Designing a minibinder for a DUF5017 domain-containing protein

The target is a DUF5017 domain-containing protein from Maribacter algarum.

Target sequence: MKTKIVRKIIQFSMLLVFVAFTQSCETEIPPEDPTPPKFSFQIHGDGFFHTFNQDTDFENIELRLKRGTTYNFTLAGSDDGGLERIQWIISNSSQIFIDVDITSPWTYTNTSTSSPTISWFGDSGNPLTGSVITGNFKTPPSTGFSNFQFNVADFGGEGRDPNYILKRLNIYTGSHQTRIINR

Starting binder: MSVEEIARFVLLVLAGGESGVASILFKPLFEHYPEAEKVLKEAIEESGAKTDEEKIEAIADALEEKYPDFVKDAEKLVEVAKEILRRQGR

This is the structural model for those sequences.
Amino acid sequence: MKTKIVRKIIQFSMLLVFVAFTQSCETEIPPEDPTPPKFSFQIHGDGFFHTFNQDTDFENIELRLKRGTTYNFTLAGSDDGGLERIQWIISNSSQIFIDVDITSPWTYTNTSTSSPTISWFGDSGNPLTGSVITGNFKTPPSTGFSNFQFNVADFGGEGRDPNYILKRLNIYTGSHQTRIINR
Amino acid sequence: MSVEEIARFVLLVLAGGESGVASILFKPLFEHYPEAEKVLKEAIEESGAKTDEEKIEAIADALEEKYPDFVKDAEKLVEVAKEILRRQGR
């Protein structure tokens, strides 16, 4: 009894679902899999412009900076599932000075003369998909080696480890014009 | 496809309709290519573009023709920009 009437309702309902499905460009579908986080570090100064990102072959390059020179930087990080942190750590950095206007939630920590760190931390209770900051840094008048470390991570979710990116850019400050060399 | 995405962000910067993420990420490109803003605005005017989609097409064509290195530099920013802005419905 009920099956014949239900079948007509189901056929009509299936047509409505099909029509709604063809209009489902606005349907919210949760991310299937968290992707690894991404970042960019843009540098501009001394007639040089370059963007470093997660796909840069950091192990085979060195960034040569001109001594006593001011550069603009832009640091960004992102993750589809929500970003836990963006960090830029300057090792052996007593010779590199950062000039940046820090606005919450960004922080600038210089816990020693050699380790300036610019950080952004997300809120797992209200996750954002990323952030960006811009500022300047200045190289010292002396020559030397240093390193830019980029650390970007998502939250990982329930019971799984965070995805993260850890990249290290070798820096040599000297009398040369700013350029990337292959090693 | 990626040139049209770049052009979409460029239109936001040129029009002044996006004052946050797109402006911060793409402004260094315009500083490095100092004539690009003028050339791209002229391309929009010369095309007679009226809609945003027509303006995006004009920008994409001009970028491909006159600024292939701008396109190459901008490609590294598009995915980060899209992800940062996703919560805003773009």

Every structure here, and every gain, loss or tie, is a computational estimate rather than a measurement.

1. What happens with K76->E in the binder's fifth helix? Predicted affinity is far lower than for the starting design, our first template. K76 lies against target T51 and hydrogen-bonds to its backbone, whereas glutamate turns to N53. Binder H32 gains a contact with target H44, but L25 loses its hydrogen bond to target Q42, and E79 and V80 leave target K38. The charge reversal seems to loosen the wider interface.

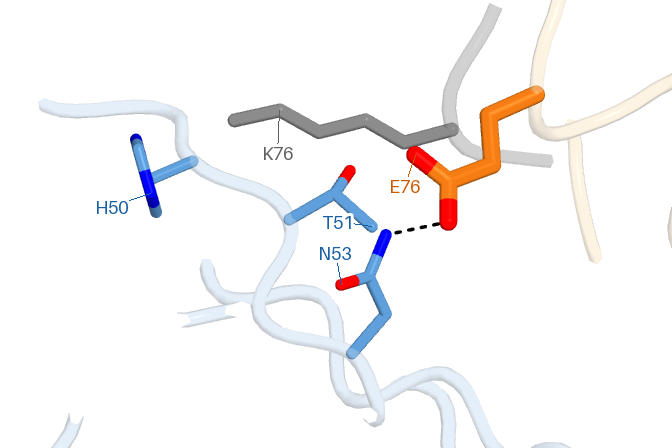
K76->E near target H50, T51 and N53, with the old side chain gray, the new one orange and target residues blue. The close-ups each come from a single predicted structure, whose polar contacts are dashed; the discussion ignores those that don't recur across predictions.

2. How does E79->L, a turn further along, compare? It is far inferior by the score. E79 rests against target K38, a natural neighbor for an acid, while leucine finds no lasting partner. The binder moves, and V80 loses target K38 and F39. A polar residue here may help keep the helix in place.

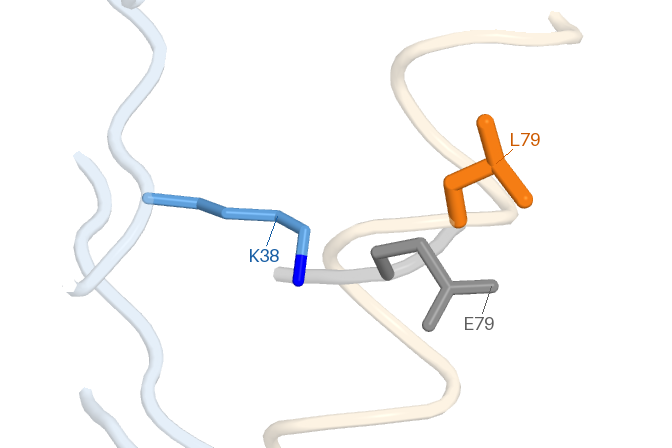
E79->L beside target K38.

3. What does V80->Y do? It is expected to hurt badly. The template's valine sits against target K38 and F39, but with tyrosine no reliable binding arrangement emerges. The ring is probably too bulky for this spot against the target's strands.

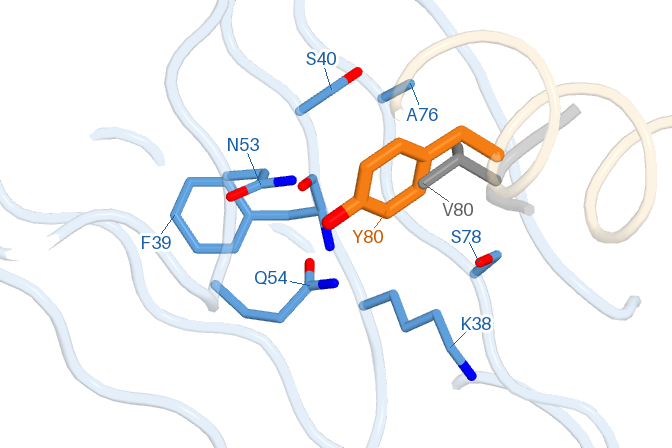
V80->Y laid onto the template's pose, near target K38, F39, S40, A76 and S78.

4. What about R86->E, late in the same helix? Predicted affinity is essentially unchanged, and the template stays. Arginine hydrogen-bonds to the backbone of target D80, and glutamate has no persistent contact, so that bond appears to contribute little.

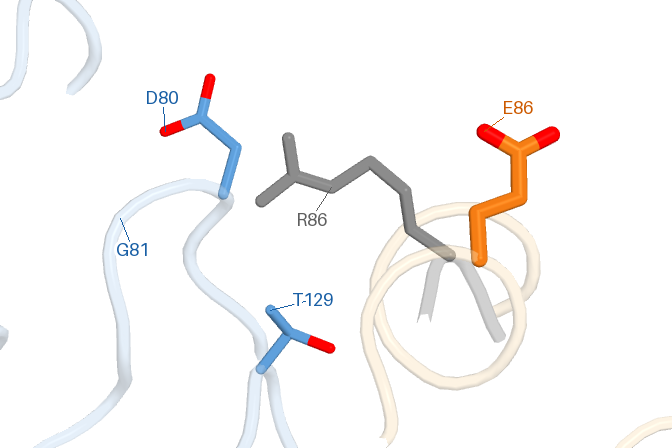
R86->E near target D80, G81 and T129.

5. How do L29->V and E79->M fare together? This candidate is far inferior by the score. In the template, L29 on the second helix touches target F49, and E79 touches target K38. The candidate cannot be placed with confidence. Shortening the leucine, removing the acid, or both could be responsible.

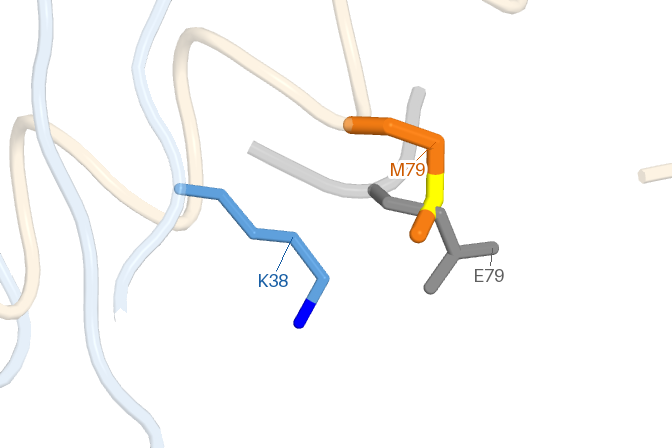
E79->M laid onto the template's pose, beside target K38.

6. What follows from E83->R? Predicted affinity is much lower. Binder E83 forms a salt bridge with target K38 and hydrogen-bonds to S78, while its backbone bonds to T129. Arginine might seem to suit the nearby target D80, but it leaves the binding mode uncertain. It likely replaces attraction to K38 with repulsion.

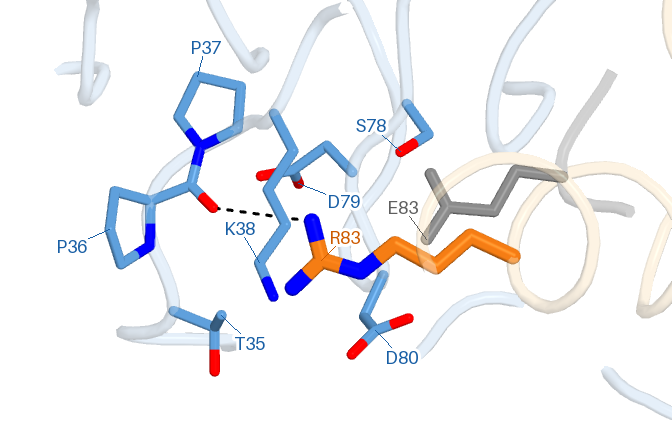
E83->R near target K38, S78, D79 and D80.

7. What is the effect of R86->K? It is expected to help, and this candidate becomes the template. Where arginine bonds to the backbone of target D80, lysine lies against that residue and forms a salt bridge with it. Binder E83 also sits less close to the like charge of D80 in this model. Either change could contribute.

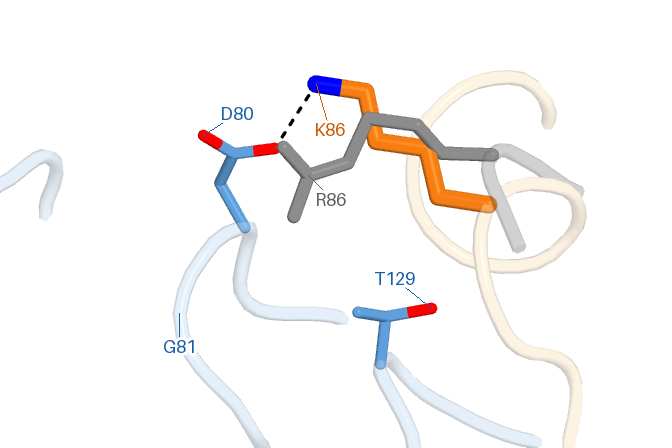
R86->K near target D80, G81 and T129.

8. Where do L25->A and L77->S take the design? Predicted affinity ends up far lower. Binder L25 touches target V132 and bonds to Q42 through its backbone, and binder L77 also meets Q42. With both shortened, no dependable complex is modelled. Lost hydrophobic bulk is a plausible cause, though neither mutation can be singled out.

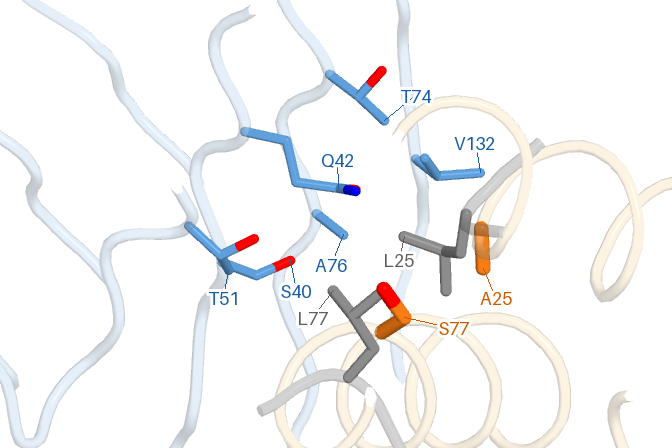
L25->A and L77->S laid onto the template's pose, near target Q42, T51 and V132.

9. How does the binder respond to I84->H? The mutation is expected to hurt greatly. I84 lies over target G130 and S131, with its backbone bonded to T129, and the histidine version has no trustworthy placement. Glycine leaves the strand's backbone exposed, which probably suits an aliphatic side chain better than a polar ring.

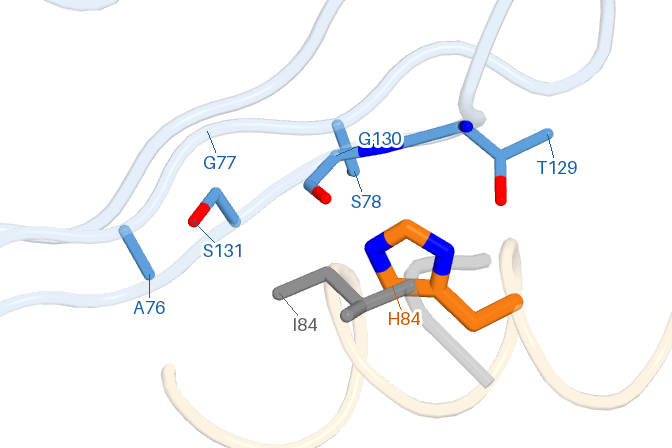
I84->H laid onto the template's pose, near target T129, G130 and S131.

10. What comes of D73->Q, early in the fifth helix? The candidate is superior by the score and becomes the template. Aspartate only touches target F49. Glutamine keeps that contact and hydrogen-bonds to both the backbone and side chain of target T51, presumably because it is longer and can donate hydrogen bonds. Binder H32, K76 and L77 also gain contacts with target H44, N53 and T51, respectively.

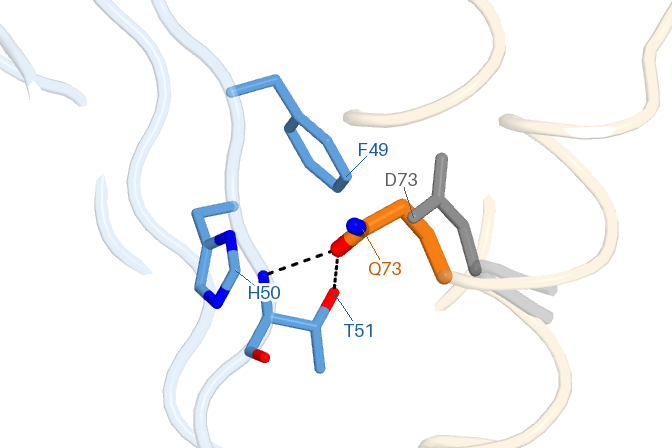
D73->Q near target F49, H50 and T51.

11. And E83->K combined with G89->N? Predicted affinity is far lower. In the template, E83 bonds to target K38, S78 and D79, while G89, in the binder's tail, shares a backbone hydrogen bond with target G130. The candidate yields no convincing complex. This echoes the arginine result at position 83, but G89->N may share the blame.

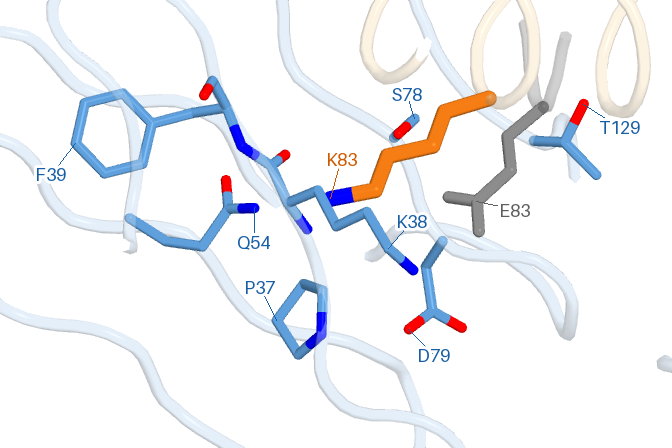
E83->K laid onto the template's pose, near target K38, S78, D79 and T129.

12. What do P28->Q and K76->P do as a pair? They are expected to help, and both enter the template. Proline 28 touches only target F49, while glutamine also reaches N72 and hydrogen-bonds to H44. Proline 76 gives up lysine's bond to the backbone of target T51 but still lies against T51 and N53. Binder Q73 trades one bond to T51 for another made by its own backbone, and E79 gains a bond to target N53 while nearing the like charge of D55. The glutamine's extra reach is a plausible benefit, but neither mutation is tested alone.

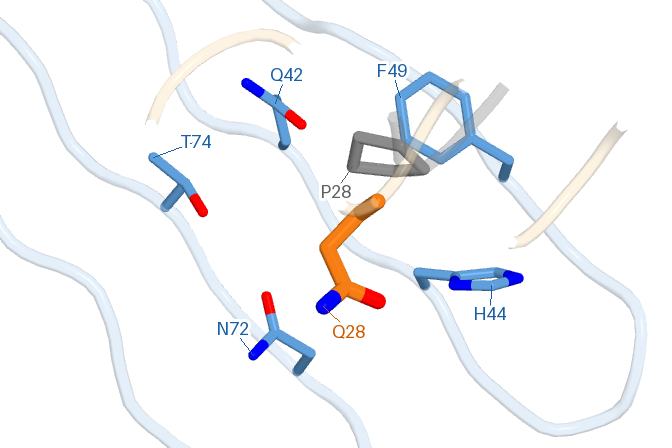
P28->Q near target Q42, H44, F49, N72 and T74.

13. How does I24->S, on the second helix, turn out? It is far inferior by the score. Isoleucine spans target V132 and T134, but serine reaches only V132. Binder Q28 switches from target H44 to T74, and Q73 loses the bond from its backbone to target T51. The larger hydrophobic side chain appears to steady contacts well beyond its own.

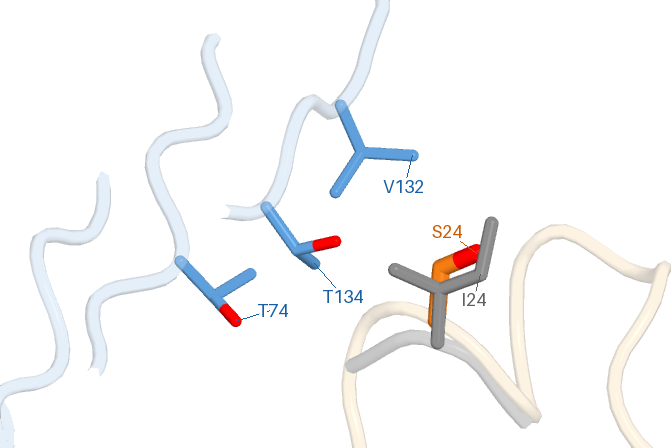
I24->S near target T74, V132 and T134.

14. What does R8->Y in the first helix bring? It is neutral by the score and is not kept. Neither side chain stays in touch with the target. Binder R87 loses a backbone bond to target T129, at no evident cost.

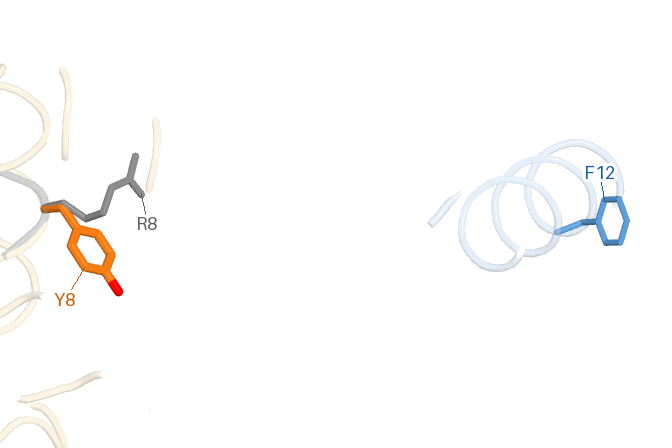
R8->Y near target F12.

15. What is the result of K86->L? Predicted affinity is about the same, so lysine stays. Leucine gives up the salt bridge with target D80 and lies against D80 and T129 instead. Close contact apparently serves as well as charge here, so the salt bridge is not essential.

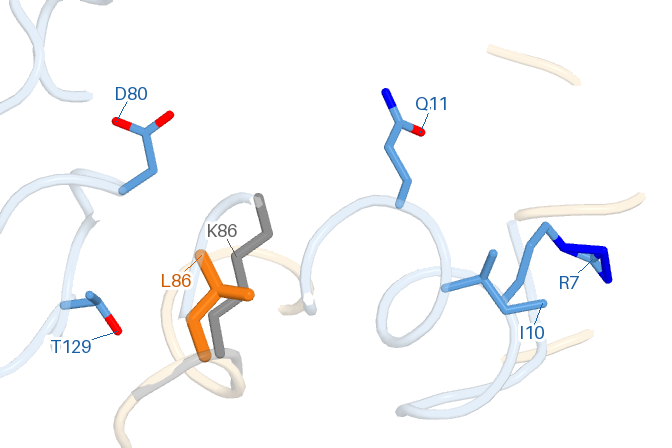
K86->L near target D80 and T129.

The best design carries P28->Q, D73->Q, K76->P and R86->K. Its predicted affinity is far higher than the starting binder's, and its interface is modelled with confidence.

Final binder: MSVEEIARFVLLVLAGGESGVASILFKQLFEHYPEAEKVLKEAIEESGAKTDEEKIEAIADALEEKYPDFVKQAEPLVEVAKEILKRQGR

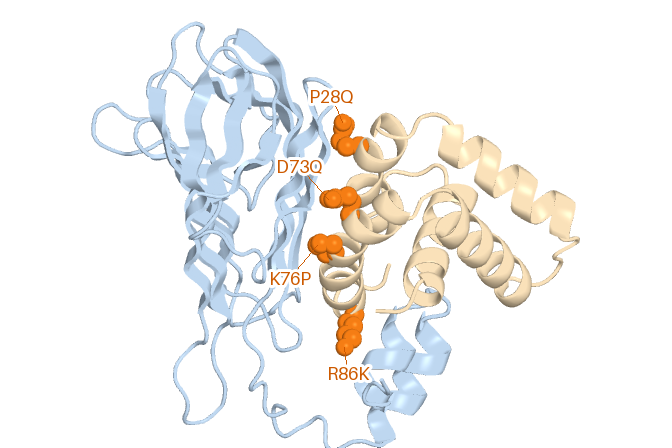
The final complex, with the target pale blue, the binder pale orange and side chains that differ from the start as orange spheres.

The predictions favor a binder that lays its second and fifth helices across the target's strands, with aliphatic side chains at key points. These are I24 against target V132 and T134, a compact V80 against K38 and F39, and I84 over G130 and S131. Binder L25, L29 and L77 look worth keeping too, although they were changed only in pairs of mutations.

Among polar contacts, the predictions favor an acid at binder position 83 for target K38 and S78, glutamate at 79, and glutamine at 73 for target T51. Glutamine at 28, reaching target H44, is favored together with proline at 76. Position 86 is tolerant, with lysine and leucine doing about equally well beside target D80. The changes to avoid are a positive charge at 83, glutamate at 76, a hydrophobic residue at 79, tyrosine at 80, histidine at 84 and serine at 24.